# Mutating an antibody Fv against a Mesorhizobium DUF6894 family protein

Target, the DUF6894 family protein: MPRFFFDLADDGEIHPDTEGVDLPTLESVENEATRALLEIVKDQKSHGFREVAFRVRDQASQLFVVKVTFELSREVRDG

Starting Fv (heavy H: and light L:, each numbered sequentially; target residues take no prefix): VH: EVQLVQSGAEVKKPGESLKISCKGSGYTFTHSAIGWVRQMPGKGLEWMGVIFPFISDTRYSPSFQGQVTISADKSISTAYLQWSSLKASDTAMYYCARREILFGGSGSIDGMGVWGKGTTVTVSS VL: QSVLTQPPSASGTPGQRVTISCSGSSSKFESEEVYWYQQLPGTAPKLFIYRDNKRASGVPDRFSGSKSGTSASLAISGLRSEDEADYYCAASAGFLSPTVFGTGTKVTVL

The two are predicted to dock like this:
Amino acid sequence: MPRFFFDLADDGEIHPDTEGVDLPTLESVENEATRALLEIVKDQKSHGFREVAFRVRDQASQLFVVKVTFELSREVRDG
Amino acid sequence: EVQLVQSGAEVKKPGESLKISCKGSGYTFTHSAIGWVRQMPGKGLEWMGVIFPFISDTRYSPSFQGQVTISADKSISTAYLQWSSLKASDTAMYYCARREILFGGSGSIDGMGVWGKGTTVTVSS
Amino acid sequence: QSVLTQPPSASGTPGQRVTISCSGSSSKFESEEVYWYQQLPGTAPKLFIYRDNKRASGVPDRFSGSKSGTSASLAISGLRSEDEADYYCAASAGFLSPTVFGTGTKVTVL
């Protein structure tokens, strides 16, 4: 079973994945990265703008990036 | 090999401070949460709280909010549980446990899959 | 209120099936995932069942979990003396969500 590494990024600061996860297909890797990323962000307090990503690679190369951007913009009411 | 190594047993007096540790090895410390679980002598398991070291996100059980501090130092792969003023009722076994964020093929699991051996804290006059 | 109710004890003879219940008191339990931990005397808990019915690595297939409504169950078929332990259910809504442990069940092999 192939092993994939899920480097975490928080507003550009990279935290390498040294352990990796064995997954059978690229589709399963994409689904797992998406599910995990949503779990990371789902209960966090609003901070205006925040970006969290998985930068996914195998042992040879970077494959893709899954990114969640959270933005809270408060509208100024026109009087 | 994934391991959580907890600091040694503590014997303290009421009013003293204490910080116990849980060092992770064999896995990517930032990619898992560390939960803390209390077990009073002869009693069941009580979830105290959790930290996700990646973003220093800390959550507490309502019963422990304001009673302890959970923290982590990513540079040494270590989580901490801390009291500013111990009480006799803090006498218990304290476990740390790893919860993975990524689930995959064989061997990956949801839940607290790796536990430390525990730190015994005894608080008496 | 954050407690899961379990019977304080359960017993059986070798080879029997023992079932341990775990009851939540709120509708939140229905949407949460259930976990089971085995704790042998003097040791840390071990995760046996996760996400209601999936066995952790190395757990014998005679252990099975199920969940229906506000109740969950751990079944041990073919009971063995090594299964004598405390068993805790737990529930959680997600990775960083609080975990609620059950009151615990001591399983005795007669």

All structures and outcomes here are computed predictions, untested at the bench.

## Variant 1: H:T30D and H:F103W

H:T30 in CDR-H1 rests against H15, while H:F103 in CDR-H3 lies on helical R35 and hydrogen-bonds to E32 through its backbone. Carrying both mutations, the binder is predicted to bind far worse than the starting design, which remains the working design.

The aspartate finds no lasting partner, and the tryptophan contacts V21 instead of the helix. The larger ring may fit poorly, or the added charge may clash with nearby acidic residues.

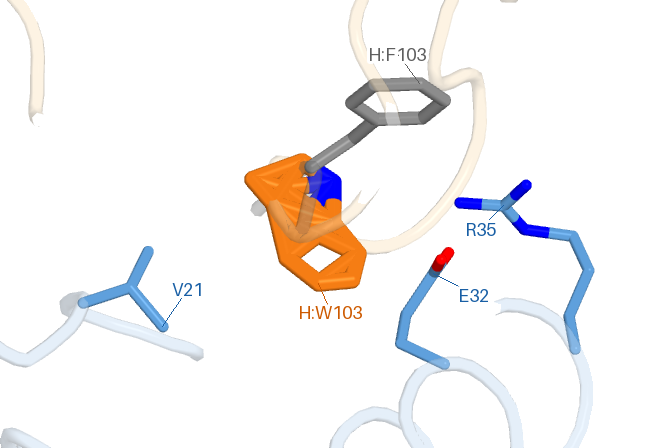
H:F103W near V21, E32 and R35, with the old side chain gray, the new one orange and target residues blue. Dashes in these pictures mark polar contacts in a single prediction; the description keeps to bonds found in a majority of the models.

## Variant 2: H:Y27N and H:F103Q

H:Y27 only grazes E19, whereas H:F103 engages E32 and R35. Flag on this pair: a large predicted affinity loss.

No reliable pose emerges. I suspect the loss of the ring against R35, although H:Y27 could also support its own loop.

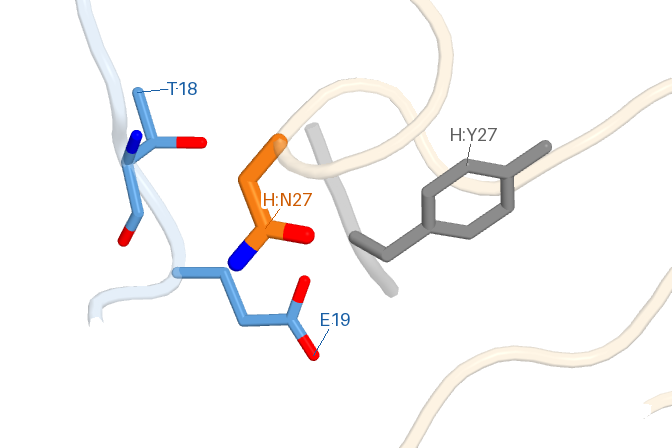
H:Y27N beside T18 and E19, with the variant laid onto the earlier pose.

## Variant 3: H:F54I and L:G94S

H:F54 in CDR-H2 covers L8, A9, D10, H15 and V52. L:G94 in CDR-L3 brushes E39 and K42. Relative to the working design, these mutations greatly weaken the modelled association.

Isoleucine retains only L8 and H15, and the serine's contacts stay faint. H:I101 also loses A36 and E39. A β-branched side chain may suit this strand surface poorly.

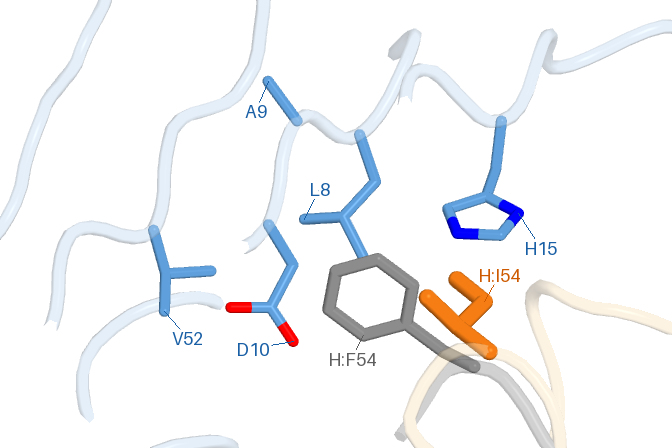
H:F54I among L8, A9, D10, H15 and V52.

## Variant 4: H:G104A and L:F95L

H:G104 skims V21, D22 and L23, and the L:F95 backbone hydrogen-bonds to E39. Here's my read on the pair: a large expected drop in affinity.

The complex has no trustworthy placement. CDR-H3 may need glycine's flexibility here, but the leucine could also be responsible.

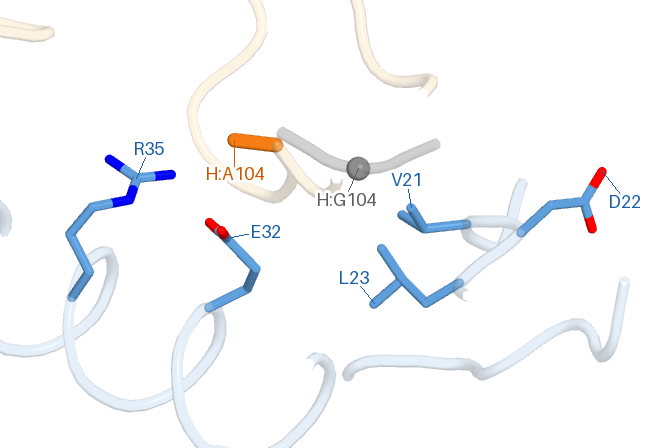
H:G104A near V21, D22, L23, E32 and R35.

## Variant 5: H:H31Y and L:S97N

H:H31 hydrogen-bonds to the F6 backbone and sits against L8, H15 and D17. L:S97 just reaches D43. With these mutations, predicted affinity falls sharply.

The pose is too uncertain to interpret. Tyrosine may be too long for the histidine's niche, though that is a guess.

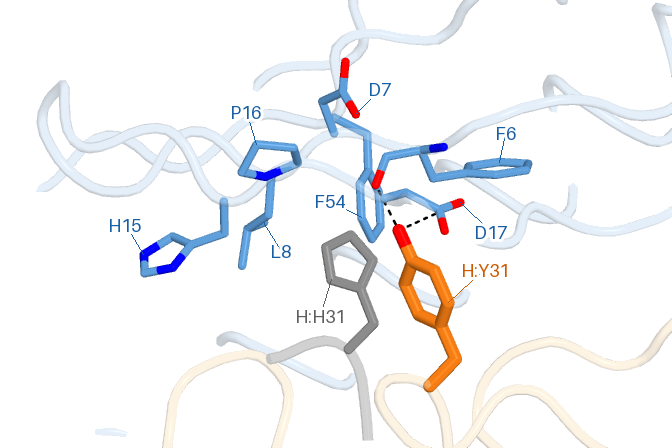
H:H31Y near F6, L8, H15 and D17.

## Variant 6: H:I55L and H:I101P

H:I55 contacts D10, Q44 and R50. H:I101 lies across A36, E39 and I40, with a backbone hydrogen bond to R35. The pair is predicted to disfavor complex formation.

The binder shifts, leucine lands on L8 and H15, and proline makes no stable contact. Proline restricts the backbone and lacks an amide hydrogen, which plausibly disrupts the hold on the helix. The starting sequence remains the working design.

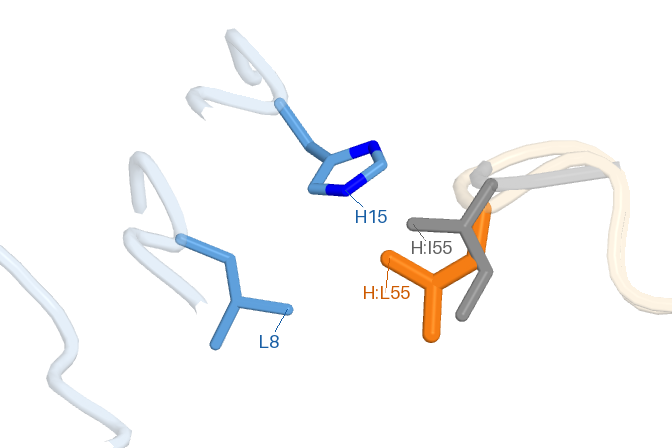
H:I55L beside L8 and H15, with the old binder laid onto the new pose.

## Variant 7: H:G105S and L:G94S

H:G105 shares a backbone-to-backbone hydrogen bond with D22, and L:G94 lightly touches E39 and K42. Carrying both serines, the binder is predicted to bind better, and this becomes the working design.

H:S105 keeps the D22 bond and reaches M1, while L:S94 settles against K42. The contact between H:L102 and V21 goes, as does the bond from L:A93 to K42. Serine may add surface and steady these loops without crowding them. Its acceptability at L:94 also points toward H:F54I as the problem in variant 3.

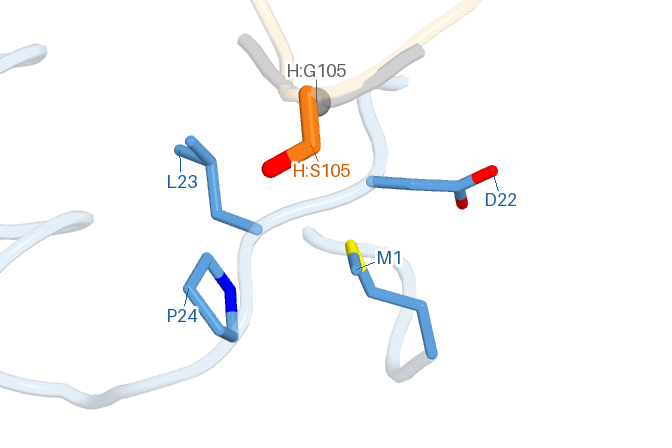
H:G105S near M1, D22, L23 and P24.

## Variant 8: H:F103Y and L:F95A

H:F103 still engages E32 and R35, and L:F95 leans on E39 as well as bonding to it through the backbone. Flag on this pair: a predicted affinity gain, so both carry forward.

Tyrosine preserves the phenylalanine's contacts, and alanine keeps the E39 bond. The pose shifts: H:T28 gives up hydrogen bonds to D17 and T18 and rests on E19, while H:H31 bonds to D17 and touches G20. Trimming L:95 may let the binder reseat, but neither mutation is isolated.

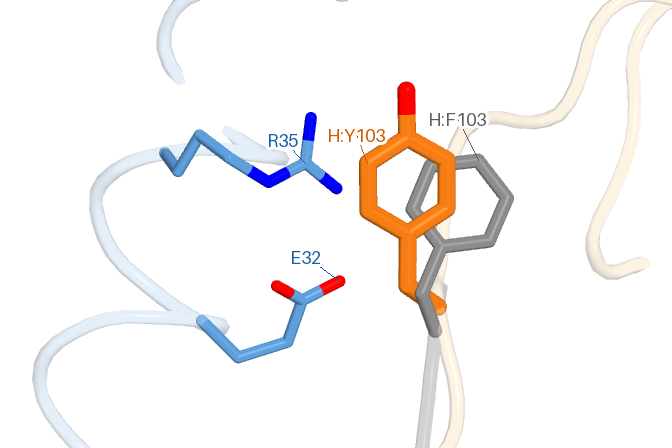
H:F103Y beside E32 and R35.

## Variant 9: H:F54W and L:S94E

H:F54 now touches L8, H15, P16 and D17, with a backbone bond to H15. L:S94 contacts E39 and K42 and hydrogen-bonds to the E39 backbone. Relative to the working design, the predicted association is much weaker.

No dependable pose is found. Tryptophan may be oversized, and glutamate would put a negative charge beside E39.

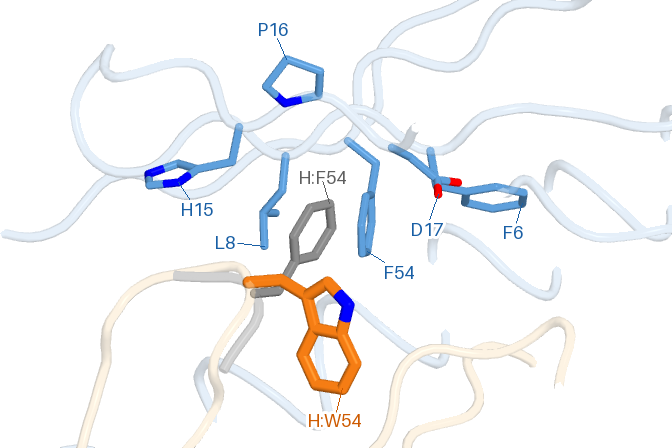
H:F54W near L8, H15, P16 and D17, with the variant laid onto the earlier pose.

## Variant 10: H:I101L and L:A95T

H:I101 rests on I40, and its backbone bonds to R35. The L:A95 backbone bonds to E39. Here's my read: the predictions point to much lower affinity.

Both bonds survive and leucine adds contact with E39, so the local contacts don't explain the loss. Farther away, H:H31 loses D17 and G20, suggesting that changes along the helix can unsettle CDR-H1.

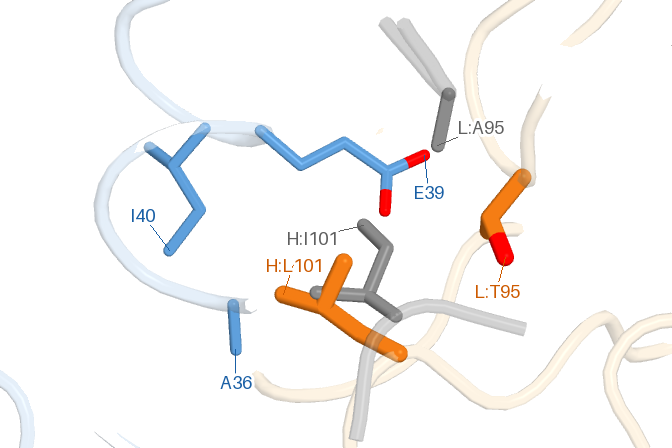
H:I101L and L:A95T near A36, E39 and I40.

## Variant 11: H:F54I and H:R59E

H:F54 spans L8 and H15 through D17. H:R59 hydrogen-bonds to the I40 and K42 backbones and touches Q44, despite sitting near the positive R50. With these mutations, computed affinity drops steeply.

The pose moves, and isoleucine again holds only L8 and H15. Glutamate loses the arginine's bonds and ends up near the negative D43. The charge reversal probably swaps one repulsion for another while removing useful hydrogen-bond donors.

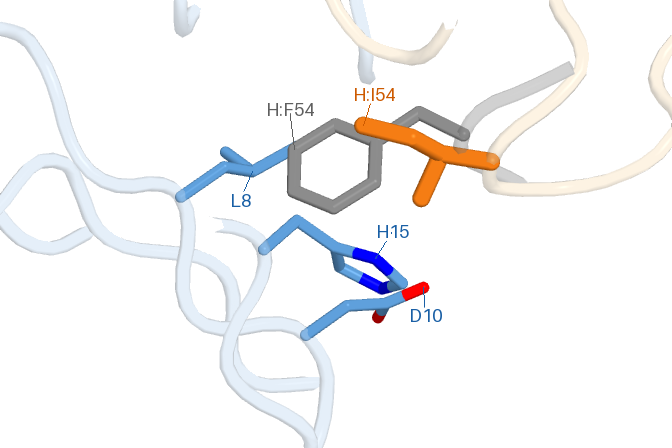
H:F54I near L8, D10 and H15, with the old binder laid onto the new pose.

## Variant 12: H:L102F and L:S97T

H:L102 nestles against the target's F6, A36 and F54, and L:S97 hydrogen-bonds to D43. Together the mutations are expected to strongly disfavor complex formation.

Phenylalanine adds V21, but threonine touches D43 without bonding. The backbone bond from H:F54 to H15 and the salt bridge from H:D57 to R50 also disappear. Extra bulk in the hydrophobic patch may displace these polar contacts.

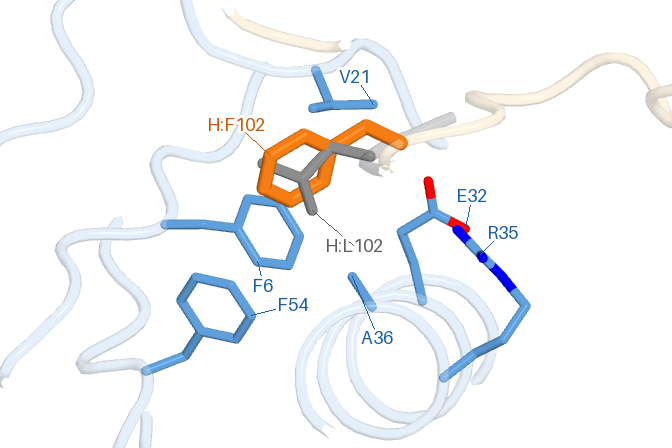
H:L102F near the target's F6, V21, A36 and F54.

## Variant 13: H:F54Q and H:Y103F

H:F54 lies along L8, H15, P16 and D17, while H:Y103 engages E32 and R35. Carrying these mutations, the binder is predicted to bind better and becomes the working design.

Glutamine keeps the backbone bond to H15 and adds side-chain hydrogen bonds to the H15 and P16 backbones. The restored phenylalanine matches tyrosine's contacts, though H:S105 loses its D22 bond. An amide that satisfies exposed backbone is the likeliest explanation, but it was not tried alone.

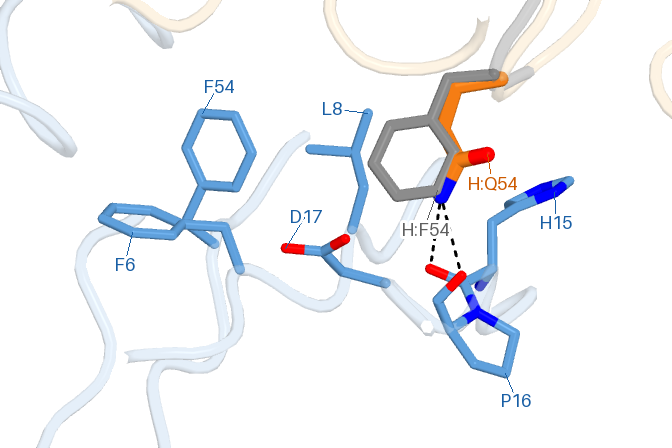
H:F54Q near L8, H15, P16 and D17.

## Variant 14: H:H31Y and H:Q54A

H:H31 bonds to D17 and touches G20, and H:Q54 bonds to H15 and P16. Flag on this pair: a major loss of modelled affinity.

Tyrosine keeps D17 and trades G20 for V21. Alanine retains only the bond from its own backbone to H15. That fits a role for the glutamine amide, although H:H31Y also appeared in an earlier loss.

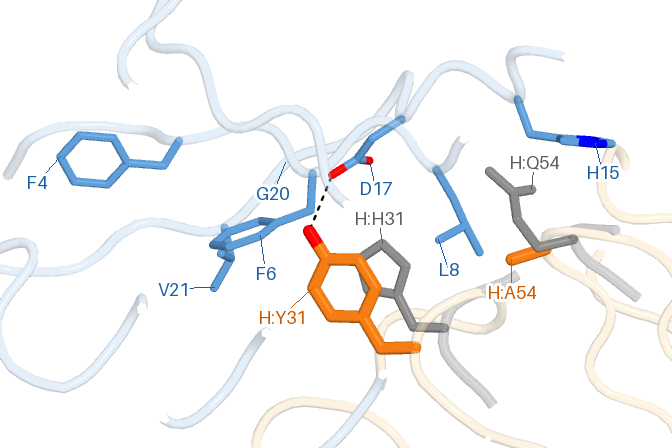
H:H31Y and H:Q54A near L8, H15, D17, G20 and V21.

## Variant 15: H:F103N and L:A95N

H:F103 engages E32 and R35, and the L:A95 backbone bonds to E39. Relative to the working design, the asparagines markedly weaken the predicted association.

H:N103 has no persistent partner, and L:N95 bonds to the V65 backbone instead. The H:D57 salt bridge to R50 and the L:S97 bond to D43 vanish too. Losing the ring and enlarging L:95 could each loosen the hold on the helix.

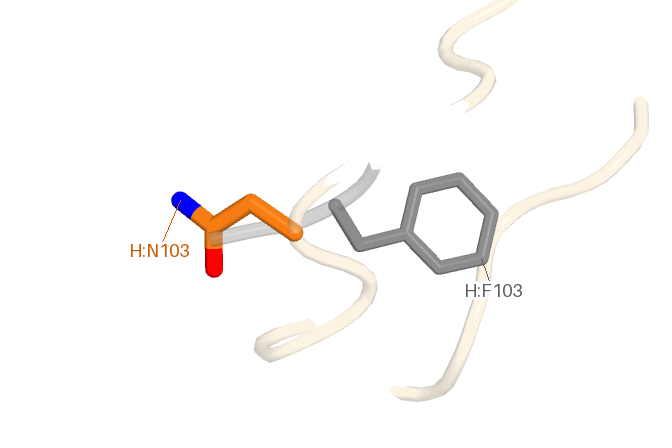
H:F103N, with the old binder laid onto the new pose and no target residue close enough to draw.

## What this target wants

The best design is variant 13, which differs from the start by H:F54Q, H:G105S, L:G94S and L:F95A. It has a confidently modelled interface and is predicted to bind far better than the starting design.

Final sequence: VH: EVQLVQSGAEVKKPGESLKISCKGSGYTFTHSAIGWVRQMPGKGLEWMGVIFPQISDTRYSPSFQGQVTISADKSISTAYLQWSSLKASDTAMYYCARREILFGSSGSIDGMGVWGKGTTVTVSS VL: QSVLTQPPSASGTPGQRVTISCSGSSSKFESEEVYWYQQLPGTAPKLFIYRDNKRASGVPDRFSGSKSGTSASLAISGLRSEDEADYYCAASASALSPTVFGTGTKVTVL

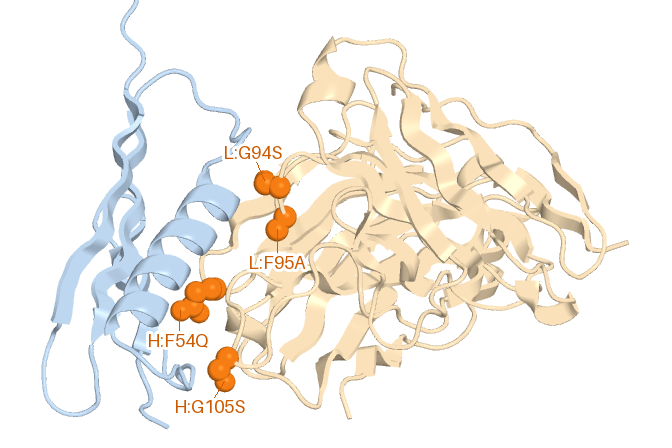
The final complex, with the target pale blue, the binder pale orange and side chains that differ from the start as orange spheres.

Along the helix, the predictions favor isoleucine at H:101 against I40, leucine at H:102 in the F6/A36/F54 patch, and phenylalanine or tyrosine at H:103 over R35. They favor small residues nearby: glycine at H:104, serine at H:105, and serine, alanine and serine at L:94, L:95 and L:97, facing E39, K42 and D43.

Elsewhere they favor polar partners: histidine at H:31 for D17, glutamine at H:54 for the H15/P16 backbone, aspartate at H:57 for R50, and arginine at H:59 for the I40/K42 backbone.

Mutations came in pairs, so individual blame is tentative. Still, the predictions argue against extra bulk at H:31 or H:102, isoleucine or tryptophan at H:54, proline at H:101, tryptophan or amides at H:103, and new negative charges beside E39 or D43.